Client: The target is the inhibitor I9 domain-containing protein from Conidiobolus coronatus: MESHGLYIITLKEKKDIQLLEDIKSKVLDSVKNLGGNIVENDHNITAAEAEINNVLFVNLPHDDYDKLLDNPHVETVAPLVVV

The starting nanobody, numbered sequentially along its chain, is: QVQLQESGGGLVMTGGSLRLSCAVSGRTFSPLAMAWFRQAPGKEREFVSGMIIFPGITYSADSVKDRFTISRDKTKNTVYLQMNSLKPEDTAVYYCAALRLGSGDYSLSEDGMSYWGQGTQVTVSS

Predicted complex (target, then binder):
Amino acid sequence: MESHGLYIITLKEKKDIQLLEDIKSKVLDSVKNLGGNIVENDHNITAAEAEINNVLFVNLPHDDYDKLLDNPHVETVAPLVVV
Amino acid sequence: QVQLQESGGGLVMTGGSLRLSCAVSGRTFSPLAMAWFRQAPGKEREFVSGMIIFPGITYSADSVKDRFTISRDKTKNTVYLQMNSLKPEDTAVYYCAALRLGSGDYSLSEDGMSYWGQGTQVTVSS
């Protein structure tokens, strides 16, 4: 039985790339504290991909995923449902 | 403004292969996910295969997962569907669809997708 699911996290900061990297690190800590992990991304965001720069894909336990909203940098937390 | 254009459909014999392409216009557009759906005559449109673009995770319907492969050309903002071992049951109009940020709820489902192509016909004959 799957205890974790894929979630899309949007961040309040949308434009400042340096600040976004710091914010992503802090949000990752919150994700880990909830028992989740970031879905690994091993390539840089291109100019064509700038529209999604404030988005993280994470695995989170289905319980308590909404507690990520306690992080002040997080705008939304929403599941990505396949099928 | 986002536009999706499918190509590569056609007539193929049972057991054959086709490769569908979906071109996304605009280099500044970056969907969260892309997916292929299909609709056979008299049936509802159904999910075939999808990809979460940024991390590259793929999903396929059980009926096609051993025969169809979704992929992306990182240099051309283009998504492909490689269809092998085609069967008459695969005959349908195939649609490309994209999921954008800001929809609120995110689903690789017909109702969840943000943009749709016009479709390309695939016909598999005996």
């Amino acid at each position: 039985m799957e205890s974790h699911g894929l979630y899309i996290i949007t961040l309040k900061e949308k434009k400042d790339i340096q600040l976004l990297e710091d914010i992503k690190s802090k949000v990752l800590d919150s994700v880990k504290n909830l028992g989740g992990n970031i879905v690994e991304n091993d390539h840089n965001i291109t100019a064509a991909e700038a529209e999604i720069n404030n988005v993280l894909f994470v695995n989170l336990p289905h319980d308590d995923y909404d507690k990520l909203l306690d992080n002040p940098h997080v705008e939304t937390v929403a599941p990505l449902v396949v099928v | 403004q986002v536009q999706l254009q499918e190509s590569g459909g056609g007539l193929v014999m049972t057991g054959g292969s086709l490769r569908l392409s979906c071109a996304v216009s605009g280099r500044t557009f970056s969907p969260l996910a892309m997916a292929w759906f299909r609709q056979a005559p008299g049936k509802e449109r159904e999910f075939v295969s999808g990809m979460i673009i940024f991390p590259g995770i793929t999903y396929s319907a059980d009926s096609v997962k051993d025969r169809f492969t979704i992929s992306r050309d990182k240099t051309k903002n283009t998504v492909y569907l490689q269809m092998n071992s085609l069967k008459p049951e695969d005959t349908a109009v195939y649609y490309c669809a994209a999921l954008r940020l800001g929809s609120g709820d995110y689903s690789l489902s017909e109702d969840g997708m943000s943009y749709w192509g016009q479709g390309t016909q695939v016909t598999v004959s005996s």

Consultant: All structures and outcomes here are computed predictions rather than measurements, and real binding may differ.

Client: What does F29→Y in the binder's CDR1 do?

Consultant: Computed binding is essentially unchanged, so the starting design remains our baseline. Either ring only grazes target E51, and the added hydroxyl finds no new partner.

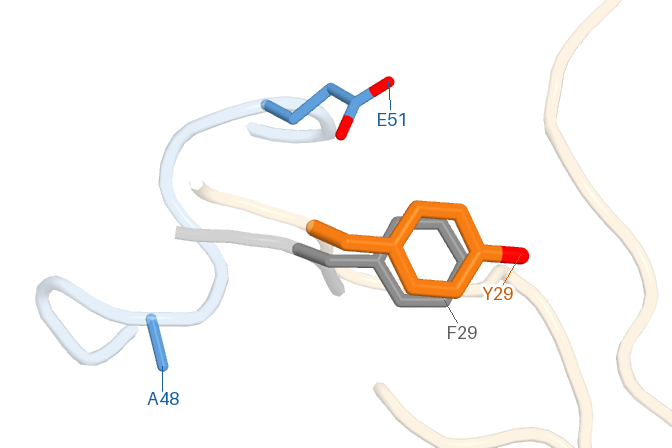
F29→Y near target A48 and E51, with the old side chain gray, the new one orange and target residues blue. Each close-up shows one of several predicted models, with close polar atoms joined by dashes; the text counts only contacts that most of the models share.

Client: And T28→V in CDR1 with L108→Q in CDR3?

Consultant: A large predicted loss, and the mutant cannot be placed reliably on the target. Binder T28 is peripheral, whereas L108 rests against target V82 and forms a backbone hydrogen bond with V81. Polar glutamine may suit that hydrophobic spot poorly, though neither change is isolated.

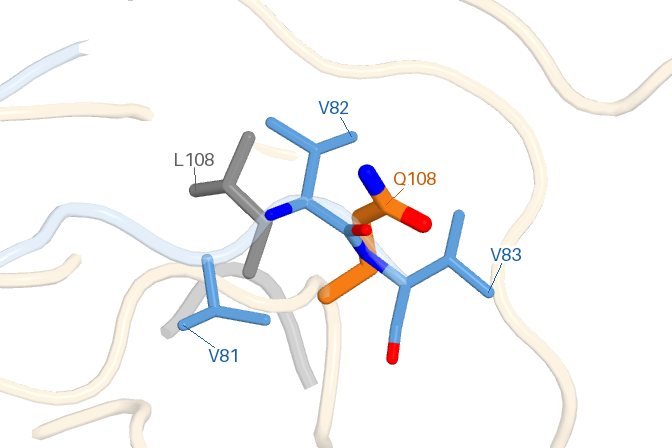
L108→Q overlaid on the baseline pose, beside target V81, V82 and V83.

Client: What about L32→F in CDR1 and F54→S in CDR2?

Consultant: Computed binding goes down sharply, leaving no trustworthy pose. In the baseline, both residues touch target F57, and binder F54 also covers target N41, I45 and I52. Crowding at one position or lost packing at the other could be responsible.

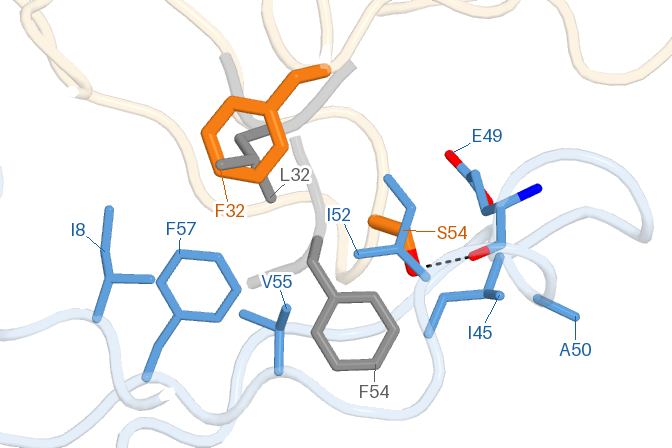
L32→F and F54→S with target I8, I45, I52 and F57.

Client: How do F29→P, Y59→T and L108→A fare, one in each CDR?

Consultant: They are predicted to impair binding severely, and the binder's placement becomes uncertain. Its Y59 and L108 both lean on target V82, so shrinking them may remove support, while proline could distort CDR1.

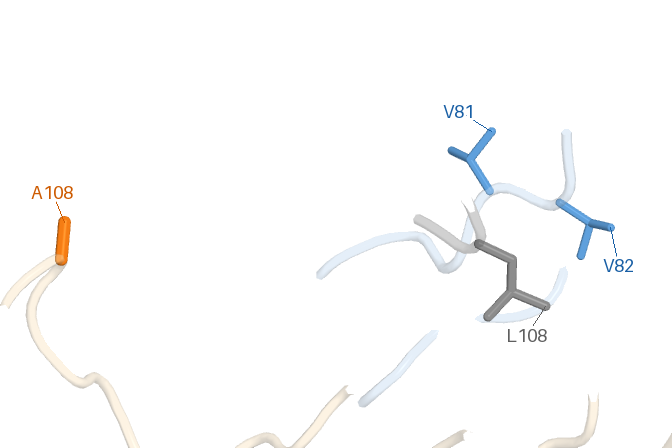
L108→A overlaid on the baseline pose, beside target V81 and V82.

Client: And Y59→E with Y106→W and L108→Y in CDR3?

Consultant: This mutant is predicted to bind far more weakly, with no dependable pose. Binder Y106 normally nestles against target I8, A78 and L80, its backbone bonded to V81. Bulkier rings may not fit this stretch, and glutamate would bring charge near target V82.

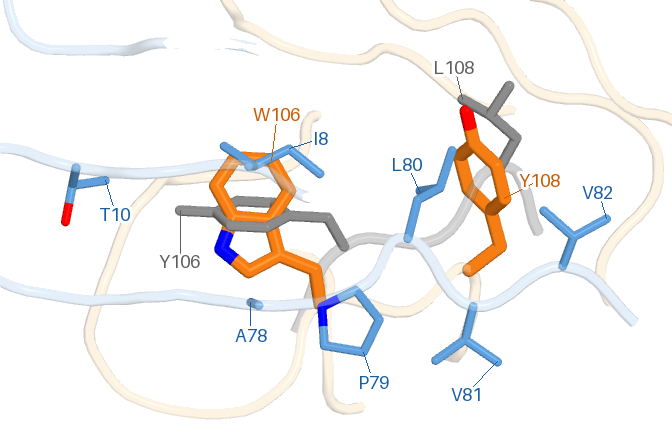
Y106→W and L108→Y with target I8 and A78 through V82.

Client: What does G56→S in CDR2 do?

Consultant: It is predicted to improve binding and joins the baseline. Glycine has no stable contact, while serine brushes target D42. Binder P55 gains target N41, although binder L32 loses target F57. Replacing flexible glycine may steady the loop.

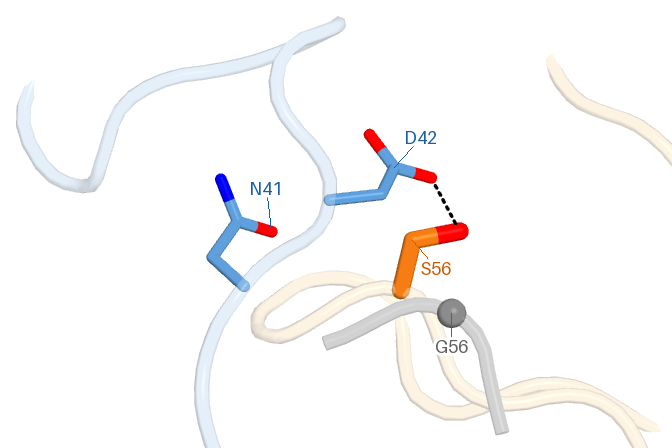
G56→S beside target N41 and D42.

Client: What about L99→V, S107→I and S109→M, all in CDR3?

Consultant: Computed binding falls steeply, and no reliable pose emerges. The original residues only skim target L80, V81 and V83, so lost contacts explain little. The loop's shape may be disturbed.

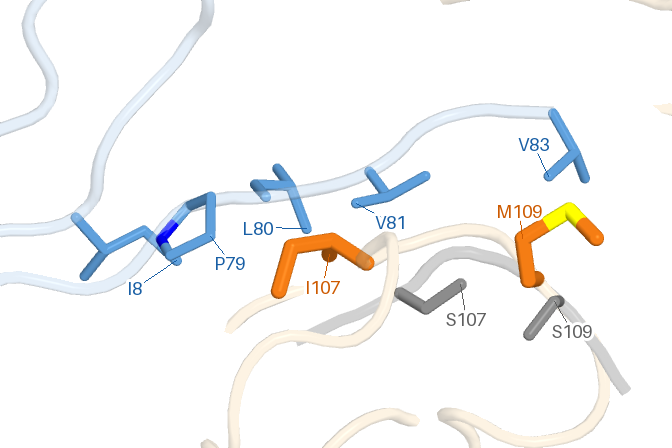
S107→I and S109→M overlaid on the baseline pose, near target L80, V81 and V83.

Client: And Y59→F, Y106→H and S107→D?

Consultant: A large predicted loss, without a credible pose. Histidine may cover target I8, A78 and L80 less well than tyrosine, and aspartate would put charge beside that greasy patch. The individual effects cannot be separated.

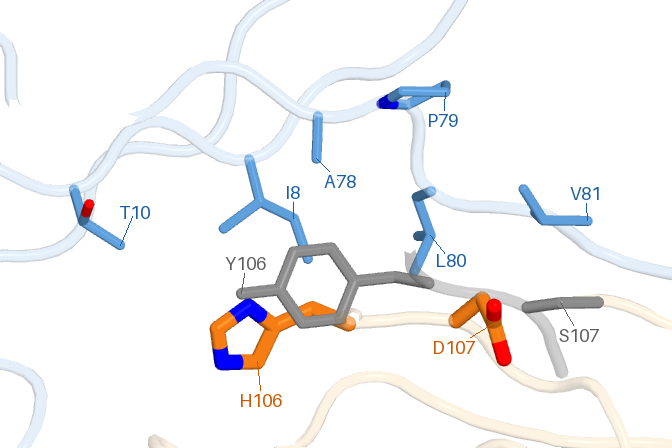
Y106→H and S107→D with target I8, A78, L80 and V81.

Client: What happens with Y59→I alone?

Consultant: It is predicted to diminish binding. Isoleucine still meets target V82, binder L32 regains target F57, and framework K74 forms a salt bridge with target D42. These contacts don't explain the loss, though tyrosine's broad ring may fit better.

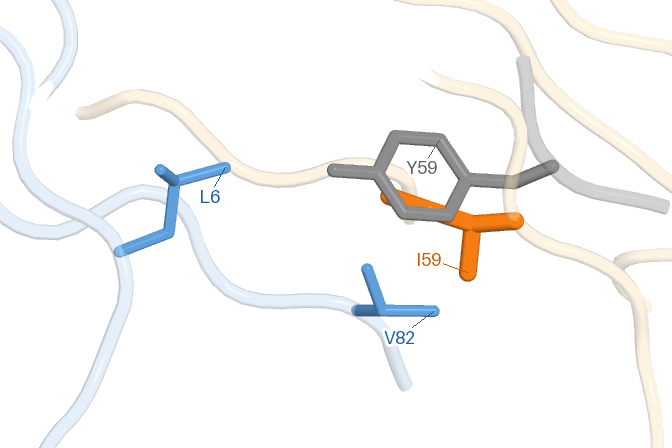
Y59→I near target L6 and V82.

Client: How about P55→E in CDR2 with L99→I?

Consultant: Computed binding goes down. Glutamate keeps target N41 and F57 but loses V39, and binder position 99 slips off target L80. Binder L32 packs on target I8 and F57, and the K74 salt bridge appears, but an acid near target E40 and D42 may be unwelcome.

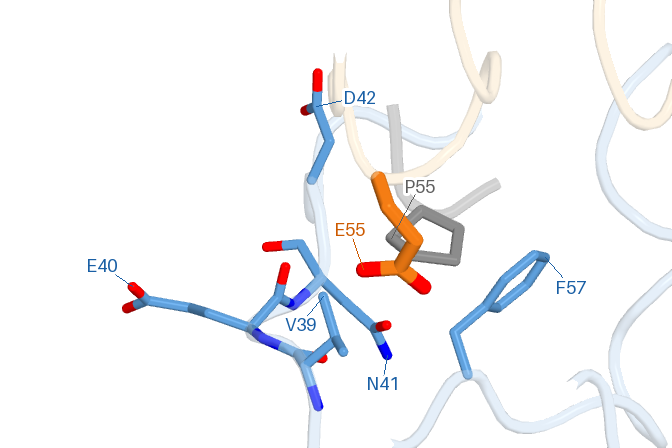
P55→E with target V39 through D42 and F57.

Client: And F54→G with P55→V?

Consultant: Predicted binding holds level, so the baseline stays. Glycine gives up the ring's packing on target N41, I45 and I52 but makes a backbone hydrogen bond with D42, while valine retains target V39 and F57. New contacts from binder S30, L32 and K74 may help compensate.

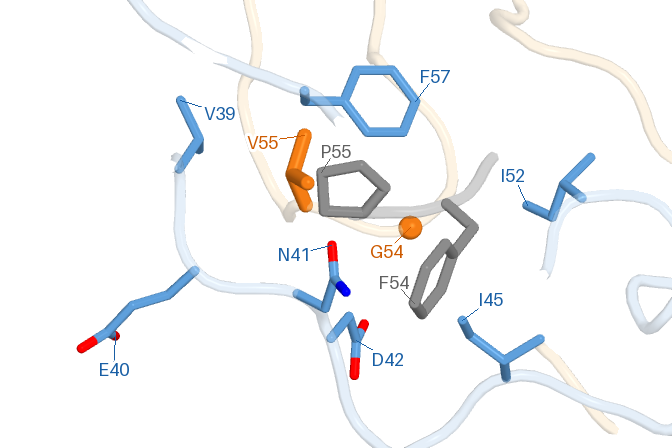
F54→G and P55→V with target V39, D42, I45, I52 and F57.

Client: What does F54→Y do?

Consultant: Computed binding stays about the same, and the change is not kept. Tyrosine loses target N41 but preserves the hydrophobic contacts with I45 and I52, which may matter more.

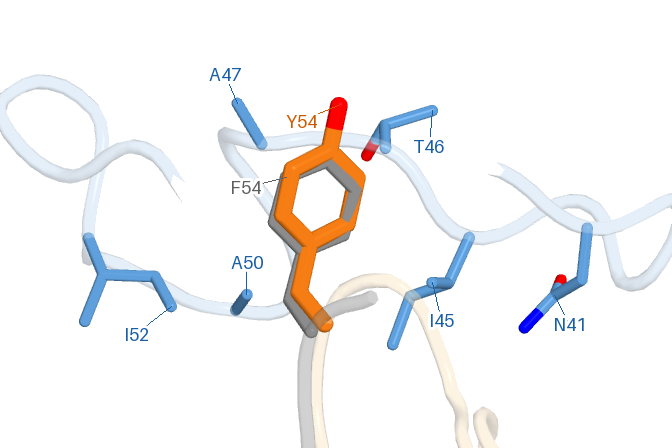
F54→Y near target N41, I45 and I52.

Client: What about P55→V with G102→F in CDR3?

Consultant: A large predicted gain, making this the new baseline. Where glycine had no lasting contact, phenylalanine reaches target T10, N54 and V55. The new valine holds target V39 and F57, binder L32 gains target I8 and F57, and binder F54 bonds to the backbone of target D42. The added ring plausibly fills unused surface, but neither change appears alone.

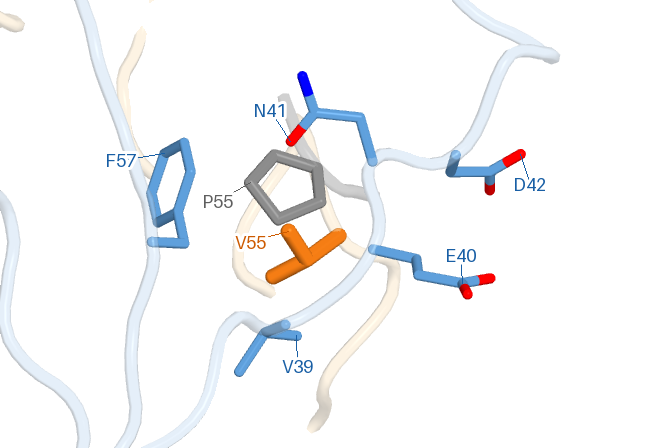
P55→V with target V39, N41 and F57.

Client: And S107→V by itself?

Consultant: It is predicted to diminish binding greatly. Serine hardly touches target V81, whereas valine packs against I8 and L80 and bonds to the L80 backbone. However, framework R72 loses its salt bridge to target E49. The local gains may come at the price of shifting the whole binder.

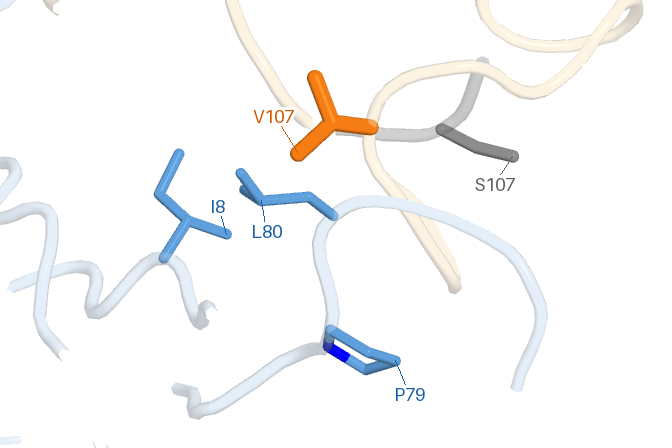
S107→V near target I8, P79 and L80, with the baseline overlaid on the mutant's pose.

Client: How does L108→V fare?

Consultant: The mutant is predicted to bind more weakly. Valine keeps target V81 and V82 and adds a backbone bond to V83, but no longer reaches L80. Despite gains elsewhere, binder L32, I57 and Y59 lose target I8, L6 and L80 respectively. Leucine's length may help seat the binder.

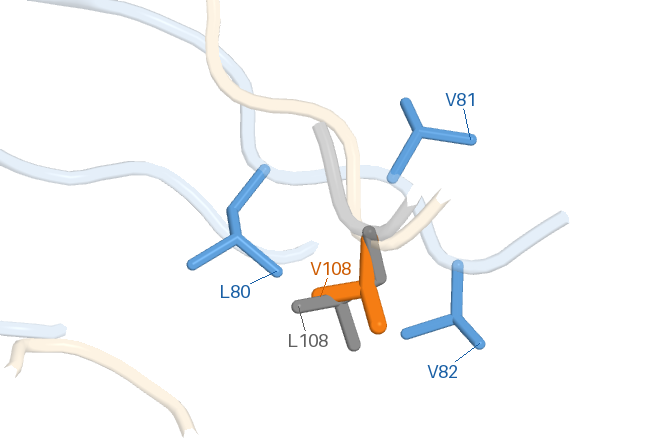
L108→V beside target L80, V81 and V82.

Client: What about Y59→W, F102→H and S109→K?

Consultant: Together they are predicted to impair binding. Histidine loses phenylalanine's hold on target T10, N54 and V55, tryptophan keeps V82 but drops L80, and lysine leaves V83. New contacts, including a salt bridge from binder R100 to target E51, apparently cannot replace that packing.

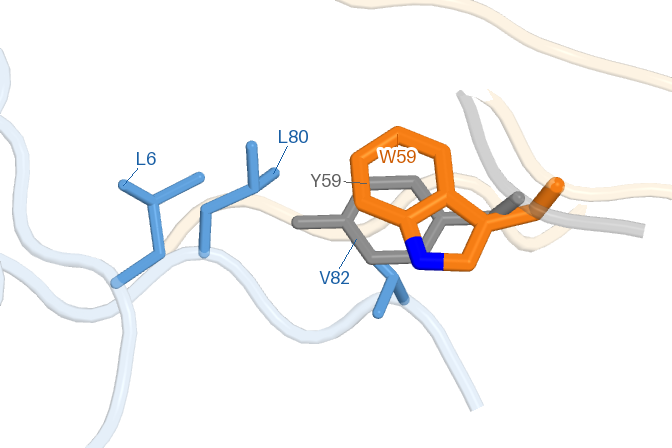
Y59→W near target L6, L80 and V82.

Client: And I52→L and S56→P in CDR2, with G104→E in CDR3?

Consultant: Computed binding goes up, and all three enter the baseline. Leucine keeps target F57 and L80, proline trades serine's hydrogen bond to target D42 for packing, and binder position 104 still just grazes target A78. Framework K74 gains a hydrogen bond to the backbone of target I45. Proline may stiffen CDR2 usefully, but its share is unknown.

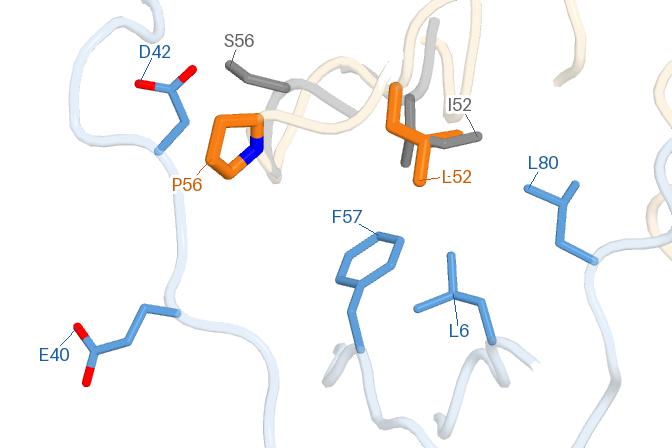
I52→L and S56→P with target D42, F57 and L80.

Client: What do F54→M, P56→S and S107→T do?

Consultant: They bring a large predicted loss. Methionine swaps target E49 for N41, serine restores its bond to D42, and threonine packs on V81 and V83. Binder S30 gains contacts, but I57 loses target L6, and K74 loses target N44 and the I45 bond. Threonine branches like valine, so position 107 is a suspect.

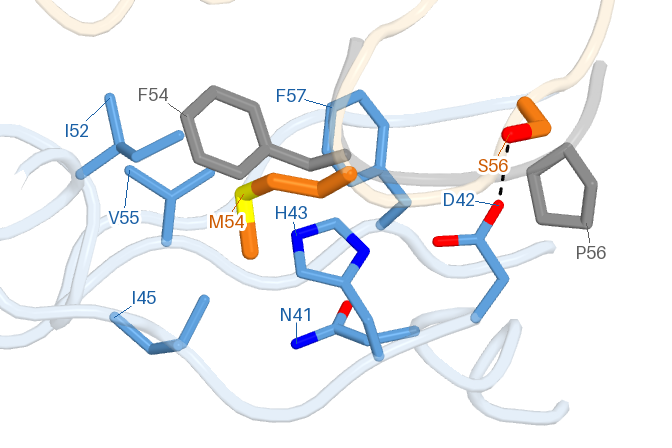
F54→M and P56→S with target N41, D42, I52 and F57.

Client: How about S30→V in CDR1 with F54→N and L108→I?

Consultant: This mutant is predicted to bind more weakly. Valine packs on target E49 and I52, and isoleucine adds a backbone bond to V83. Asparagine hydrogen-bonds to target H43 but gives up E49 and F57, while binder K74 leaves target N44 and I45 for H43. Those losses may outweigh the additions.

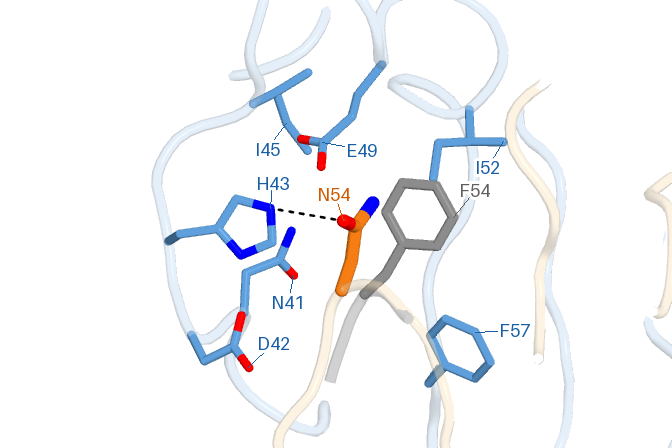
F54→N with target D42, H43, E49, I52 and F57.

Client: Which design comes out best overall?

Consultant: The one carrying I52→L, P55→V, G56→P, G102→F and G104→E, predicted to bind far more tightly than the start: QVQLQESGGGLVMTGGSLRLSCAVSGRTFSPLAMAWFRQAPGKEREFVSGMLIFVPITYSADSVKDRFTISRDKTKNTVYLQMNSLKPEDTAVYYCAALRLFSEDYSLSEDGMSYWGQGTQVTVSS

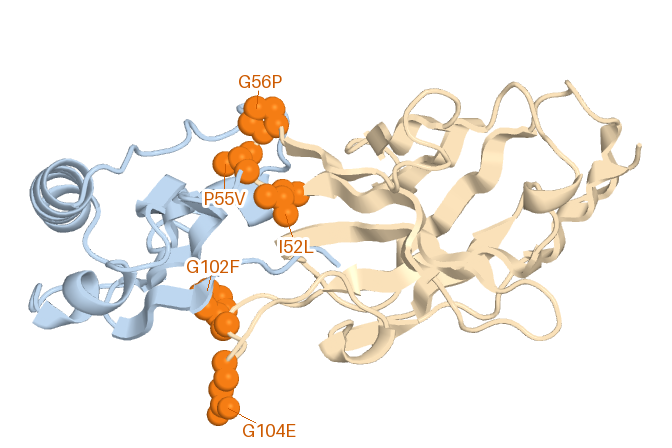
The final complex, target pale blue and binder pale orange, with side chains that differ from the start as orange spheres.

Client: So what does this target want from a binder?

Consultant: The predictions favor hydrophobic packing anchored by backbone hydrogen bonds. In CDR3, that means Y106 over target I8, A78 and L80, and L108 against target L80 and V82, both bonded to V81. Binder L101 and an aromatic F102 extend the coverage around target V55.

In CDR2, they favor aliphatic residues at 52 and 55 against target F57, proline at 56 beside target D42, I57 on target L6, and tyrosine at 59. A ring suits position 54, although glycine is tolerated alongside P55→V. Binder L32 adds packing on target I8 and F57, while framework R72 and K74 supply polar links to target E49 and I45.

They disfavor valine at 107 or 108 and isoleucine at 59. Less certainly, since those changes come in combinations, they disfavor other replacements for S107 and polar residues at the hydrophobic contacts. Extra local contacts are no guarantee of a predicted gain when established ones are lost elsewhere.